Interviewer: Which surface of acyl carrier protein from Photorhabdus luminescens does this nanobody cover?

The target is MNQLEIVARESLVASLTISITAQAISLQENMSDAYGLTSLNKVLFITSLCNKMKIDLSRFTEDDLENMRTLGNVIDILSAHAAT

The starting binder is QVQLQESGGGLVQAGGSLRLSCTTSGLTSGLNMISWFRQAPGEEREFVGAIVVIWGLTDYADSVKGRFTISRDNAKNTFYLQMNSLKTEDTAVYYCAAIFPASDGSGELYEYWGQGTQVTVSS

Predicted starting complex, target first:
């Protein structure tokens, strides 16, 4: 498990109101449907994650945020921006 | 050094409109979210709505959707809460808050709060 996935799992768990372990998070489940992630908490989660990973959040668009529906989507989108 | 000051509160009749202002200083860099909360006497503070500054993305509590709108002054230091179709249950002290990421890369988010402005909706 790479560092981005580890930090992403931990950051998501920290942004949820339910009790769940980082290992129990599915990369394929819709975060709102499966874990109750609100639109507000999603922004806070992404902000915290990008801050930890030193990724410039201003490089993302509103469309990128809308496409971050699963944790796997988040990881893929952030990985693509980090590579460039 | 982030400072927030709410203004524009007052007495208004039910069905009326009021615009609150949140004047900010120290929002010079980084990703920011400006949130509005309200608190009636003896009740818990309630989320009203938020704007994500960089994208202009807004979200609102169900109780105010369609009635309240958050916007930003083009001069960049003032955020507004436009409140339409006001109800007596909207009576509360309204607060704005700013959320910033810590500069140290820890991922911590800091909140800065204004002092609040009273809104009273009479029947």
């Amino acid at each position: 498990m790479n560092q981005l996935e580890i930090v992403a799992r931990e950051s998501l768990v920290a942004s949820l109101t339910i009790s769940i372990t980082a290992q129990a998070i599915s990369l394929q489940e819709n975060m709102s449907d499966a874990y109750g992630l609100t639109s507000l908490n999603k922004v806070l989660f992404i902000t915290s994650l990008c801050n930890k990973m030193k990724i410039d959040l201003s490089r993302f668009t509103e469309d990128d945020l809308e496409n971050m529906r699963t944790l796997g989507n988040v990881i893929d989108i952030l990985s693509a921006h980090a590579a460039t | 050094q982030v400072q927030l000051q709410e203004s524009g509160g007052g007495l208004v009749q039910a069905g009326g409109s009021l615009r609150l202002s949140c004047t900010t200083s120290g929002l010079t860099s980084g990703l920011n979210m400006i949130s509005w909360f309200r608190q009636a006497p003896g009740e818990e503070r309630e989320f009203v709505g938020a704007i994500v500054v960089i994208w202009g993305l807004t979200d609102y509590a169900d109780s105010v959707k369609g009635r309240f709108t958050i916007s930003r002054d083009n001069a960049k230091n003032t955020f507004y809460l436009q409140m339409n179709s006001l109800k007596t249950e909207d009576t509360a002290v309204y607060y704005c808050a700013a959320i910033f990421p810590a500069s140290d890369g820890s991922g911590e988010l800091y909140e800065y709060w204004g002092q609040g402005t009273q809104v009273t909706v009479s029947s």

Designer: A mostly helical face. Numbering sequentially along each chain, it runs from target L40, V43 and L44 to the more polar T47, S48 and N51, beside a patch around target L57, F60 and L65. All structures and outcomes here are computed, with no experiment behind them.

Interviewer: Does S106K+G107R, in the binder's CDR3, lose affinity?

Designer: Yes, predicted affinity drops. Both original residues hydrogen-bond through their backbones to target N51, and G107 also to S48. The variant has no reliable placement, perhaps because long, charged side chains crowd this close approach.

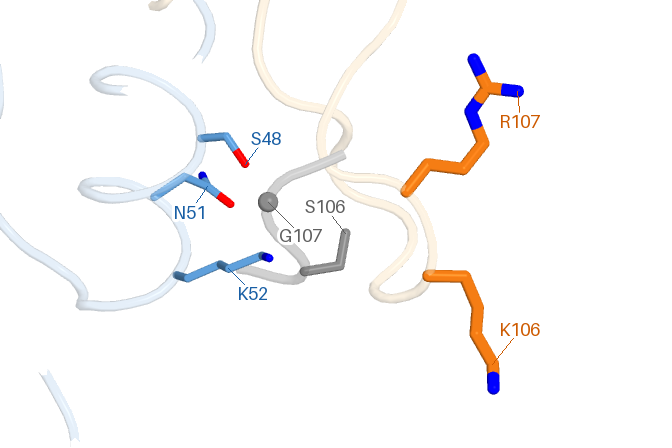
S106K+G107R on the earlier pose near target S48, N51 and K52, with old side chains gray, new ones orange and target residues blue. Dashes in these pictures mark polar contacts in a single prediction; the discussion ignores those that don't recur across predictions.

Interviewer: Up, down or flat after L57N+G107K?

Designer: Sharply down, in the prediction. Binder L57, in CDR2, only grazes target E62 and L65, while G107 makes those backbone bonds. No convincing complex emerges. Replacing the glycine is again a suspect, but neither mutation is isolated.

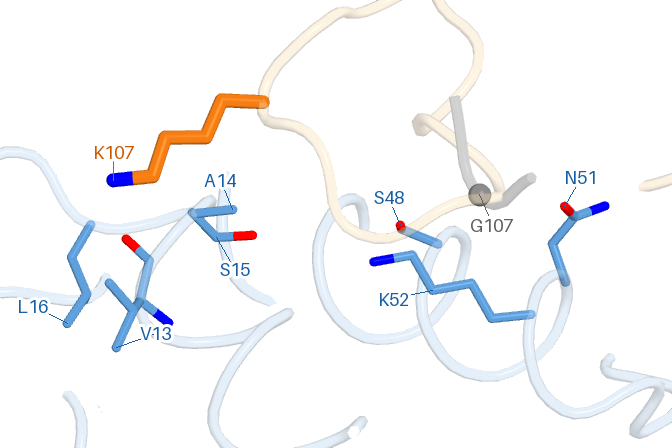
G107K on the earlier pose, near target S48, N51 and K52.

Interviewer: Is complex formation favoured or disfavoured by G105F?

Designer: Strongly favoured, as modelled, making this the running best. The CDR3 glycine hardly reaches target N51 and K52, whereas phenylalanine rests against N51 and K54, and binder L109 gains contact with target S48. The ring probably covers the hydrocarbon stretch of K54's side chain.

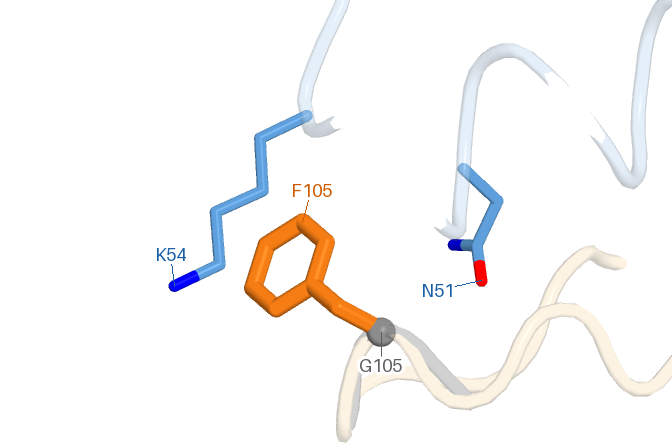
G105F with target N51 and K54.

Interviewer: Does P101S gain or lose affinity relative to the running best?

Designer: It is predicted to lose a great deal. This CDR3 proline sits against target T47 and N51, and with serine the binding arrangement becomes uncertain. A smaller, polar side chain presumably fills that space poorly.

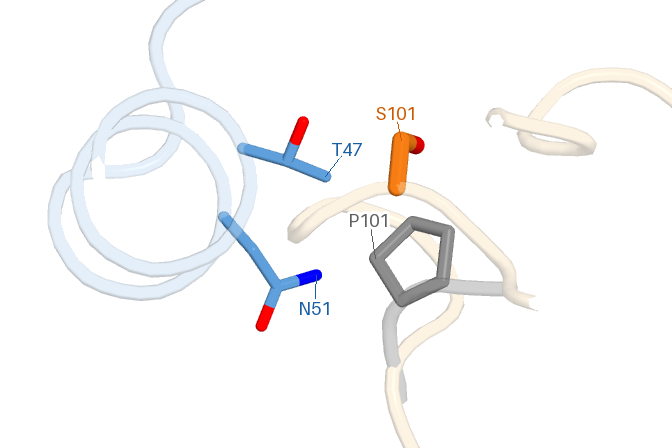
P101S on the earlier pose, with target T47 and N51.

Interviewer: Would swapping in L109V improve our hit?

Designer: No, it is a large predicted setback. Binder L109, in CDR3, spans target L44, T47 and S48, and the valine variant finds no dependable pose. Valine is hydrophobic too, so its shorter reach or different branching may be the trouble.

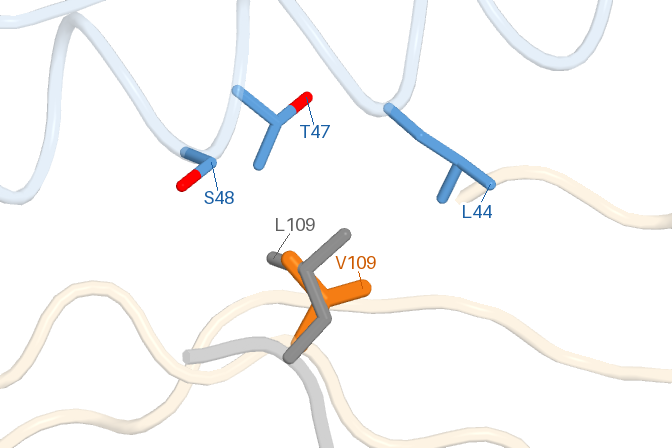
L109V with target L44, T47 and S48.

Interviewer: How does D59E+P101I stack up against the running best?

Designer: Ahead on predicted binding, so both mutations carry forward. Binder E59, in CDR2, keeps the contact with target L40, and I101 keeps T47 and N51. Binder I54 picks up target S58, although binder L57 loses E62 and L109 loses T47 and S48. These contacts don't explain the gain, but position 101 evidently needn't be proline.

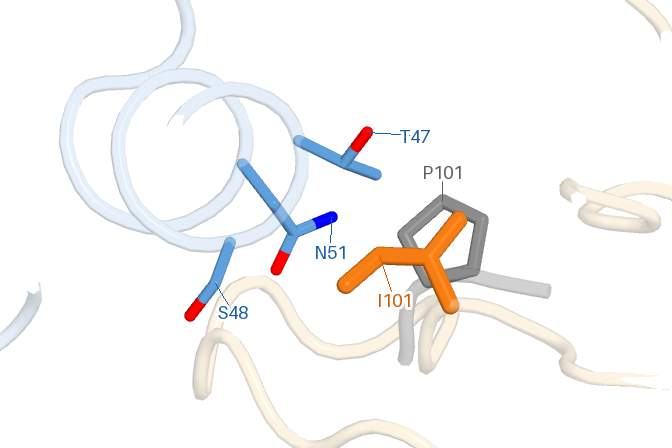
P101I with target T47, S48 and N51.

Interviewer: Does M33V+E59H lose affinity?

Designer: Yes, heavily, in the prediction. Binder M33, in CDR1, covers target L40, V43 and L44; valine retains only L44. Histidine leaves L40 for target S39, V43 and L65. The pose shifts, and binder N32 loses its hydrogen bond to target T47. Either mutation could be responsible.

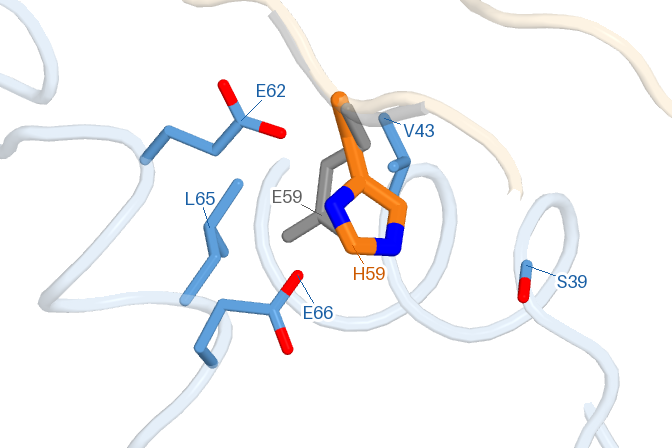
E59H with target S39, V43 and L65, the old binder laid onto the new pose.

Interviewer: Up, down or flat after N32L+A102S?

Designer: Predicted binding is down. In CDR1, leucine trades the hydrogen bond to target T47 for nonpolar contact with V43 and T47. In CDR3, position 102 loses its backbone bond to target N51, though binder I101 and S103 form their own. Binder M33 also loses target V43 and L44, so the rearrangement may cost more than it returns.

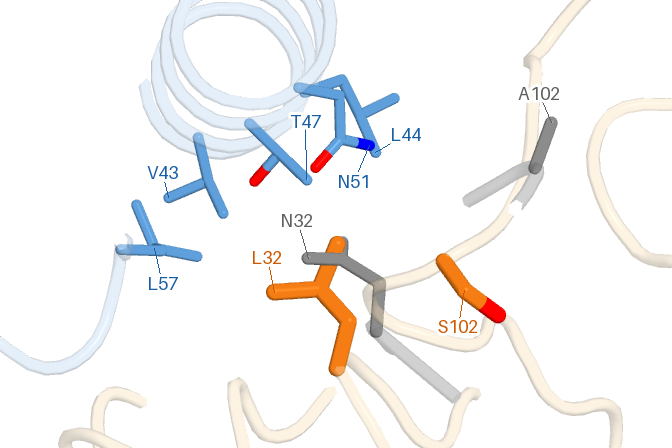
N32L+A102S with target V43, L44, T47, N51 and L57.

Interviewer: Is complex formation favoured or disfavoured by N32L alone?

Designer: Disfavoured, as modelled, so this design falls back without A102S. Leucine again meets target V43 and T47 without the hydrogen bond. Despite new backbone bonds to target N51, binder M33 loses V43, I54 loses S58 and I99 loses L44. In this setting, the extra hydrophobic contact apparently doesn't compensate.

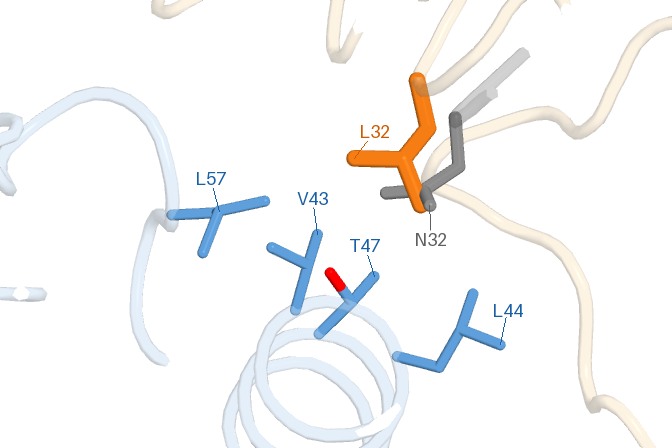
N32L with target V43, L44, T47 and L57.

Interviewer: Does I54Y+E59F gain or lose affinity?

Designer: The predicted loss is large. Binder I54, in CDR2, lies against target L57 and S58, but tyrosine keeps no consistent contact. Phenylalanine moves from target L40 to V43 and L65, and binder A50 loses L40 too. Either ring may be a poor fit.

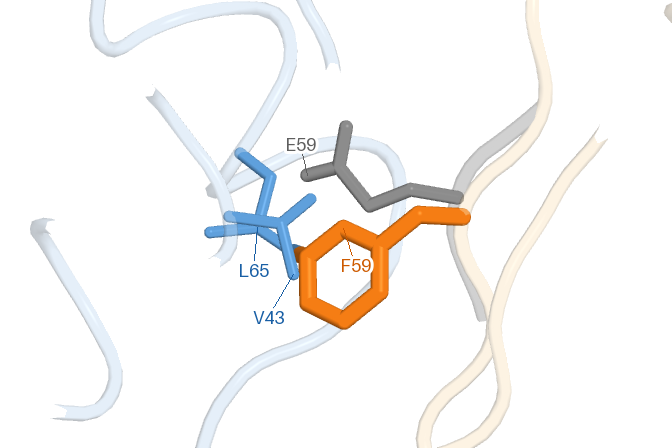
E59F with target V43 and L65, the old binder laid onto the new pose.

Interviewer: Would F105D improve our hit?

Designer: No, it is a major predicted setback. The ring against target K54 goes, and no trustworthy pose remains. An acid beside lysine sounds attractive, but aspartate is short and costly to strip of water, which may outweigh any charge pairing.

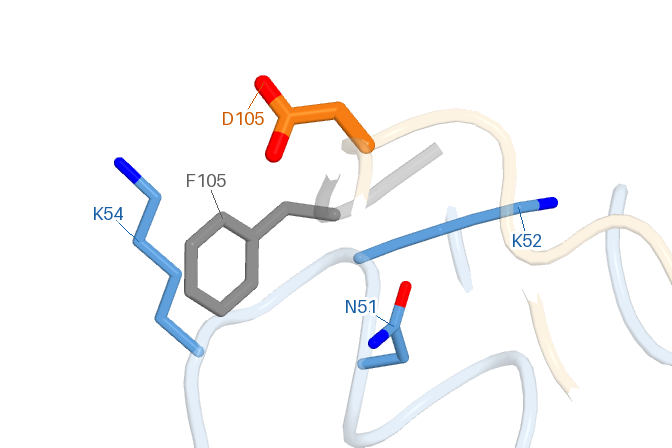
F105D on the earlier pose, with target N51, K52 and K54.

Interviewer: How does F105N+S106A stack up?

Designer: Far behind in predicted binding. Binder F105 contacts target K54 and S106 bonds to N51, while the variant cannot be placed reliably. That fits a dislike of short polar residues at 105, though S106A may contribute.

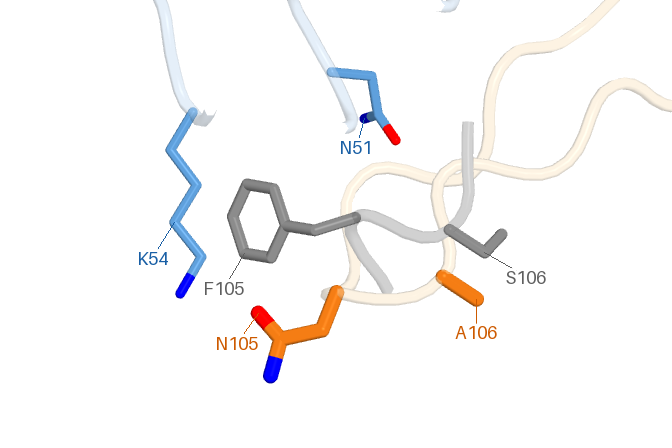
F105N+S106A on the earlier pose, with target N51 and K54.

Interviewer: Does F105Y lose affinity?

Designer: No, predicted affinity is roughly preserved, and the running best keeps phenylalanine. Tyrosine leans on target K54 as well, suggesting that the ring matters and the hydroxyl adds little.

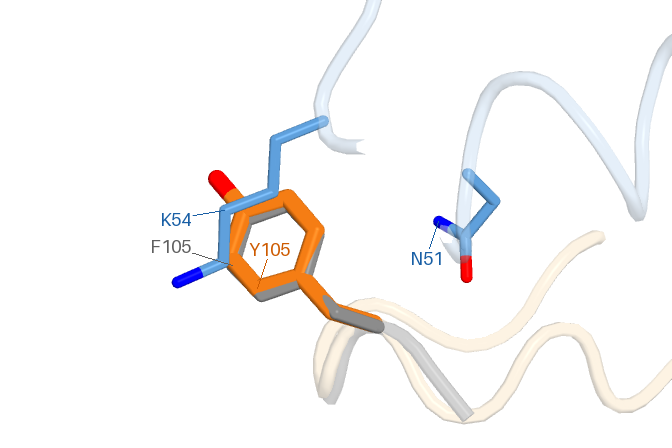
F105Y with target N51 and K54.

Interviewer: Up, down or flat after I54Q?

Designer: A long way down, as computed. Where isoleucine nestles against target L57 and S58, glutamine merely brushes them and F60. This spot seems to prefer a compact, nonpolar side chain.

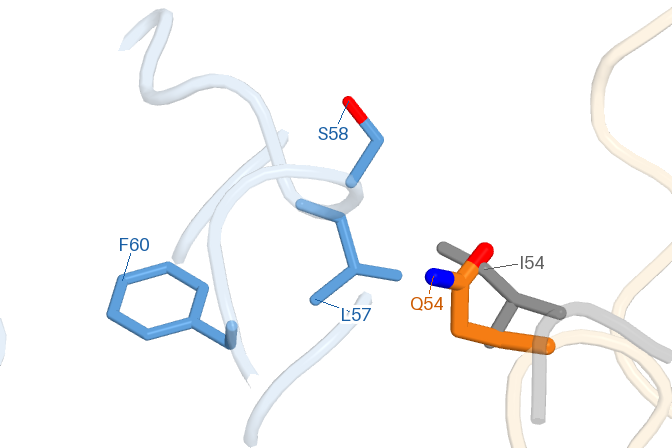
I54Q with target L57, S58 and F60.

Interviewer: Is complex formation favoured or disfavoured by L57N+S106R?

Designer: Strongly disfavoured in the prediction. Binder L57 skims target E62 and L65, and S106 bonds to N51; the variant yields no credible arrangement. Each mutation echoes an earlier unsuccessful pair, so I can't separate their effects.

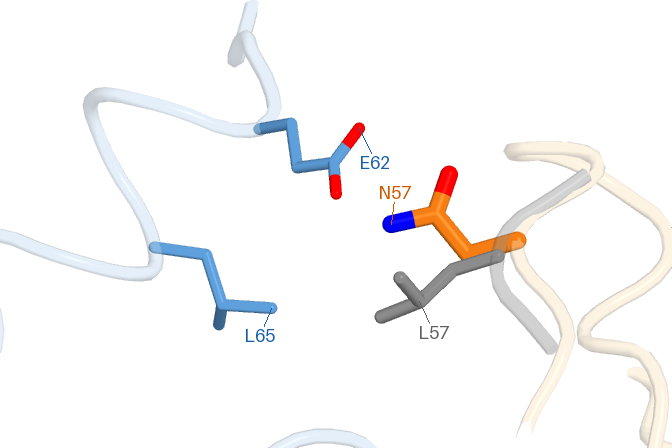
L57N on the earlier pose, with target E62 and L65.

Interviewer: Does N32L+L109F gain or lose affinity?

Designer: It gains predicted affinity, and both mutations are kept. Binder L32 meets target V43 and T47, while F109 covers L44, T47 and S48, where leucine reaches only L44. Binder M33 loses target L40 and V43, and I54 loses S58. Since N32L alone falls behind, the broader ring probably supplies the gain, though L109F is untested without it.

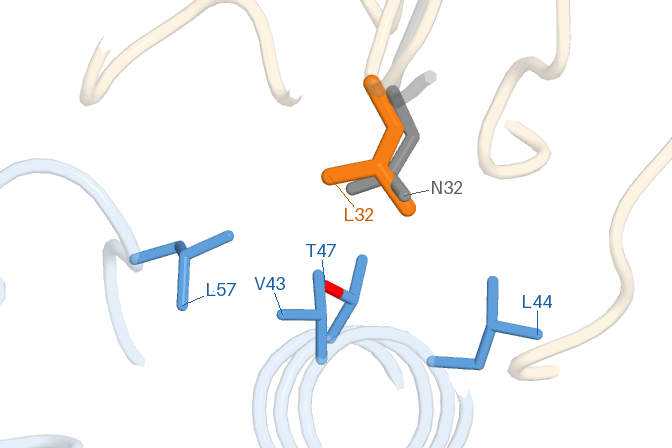
N32L with target V43, L44, T47 and L57.

Interviewer: Which design is best overall?

Designer: That one, carrying N32L+D59E+P101I+G105F+L109F. Its predicted binding is far better than the start's, with a confidently modelled interface.

Its sequence is QVQLQESGGGLVQAGGSLRLSCTTSGLTSGLLMISWFRQAPGEEREFVGAIVVIWGLTEYADSVKGRFTISRDNAKNTFYLQMNSLKTEDTAVYYCAAIFIASDFSGEFYEYWGQGTQVTVSS

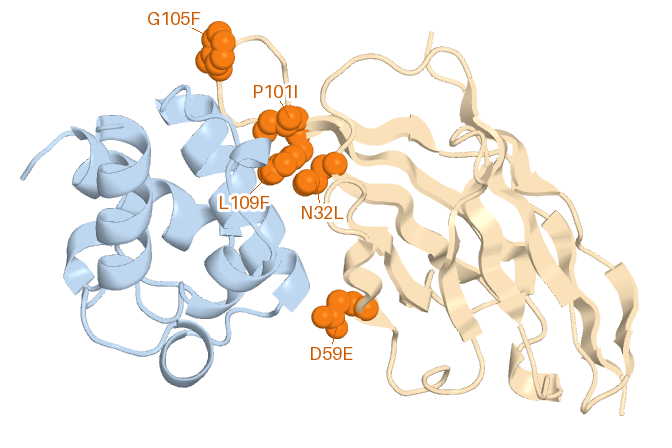
The final complex, with the target pale blue, the binder pale orange and side chains that differ from the start as orange spheres.

Interviewer: What does this target want from a binder?

Designer: The predictions favour nonpolar cover along the helix: binder F47 and A50 over target L40, V52 over V43, I101 against T47 and N51, and a large side chain like F109 across L44, T47 and S48. Binder L32 is favoured only in F109's company.

They also favour an aromatic ring at binder 105 against target K54, and isoleucine at binder 54 against target L57. Binder W55, never varied, contacts target V43, L57, F60, T61 and L65 and hydrogen-bonds to F60's backbone. Binder A102, S106 and G107 provide backbone bonds to target N51, with G107 also bonding to S48, and seem best left small.

Avoid short polar residues at binder 101 and 105, valine at 109 and glutamine at 54. Long basic residues at 106 or 107, asparagine at 57 and rings at 54 or 59 also look unfavourable, though that evidence comes only from paired mutations.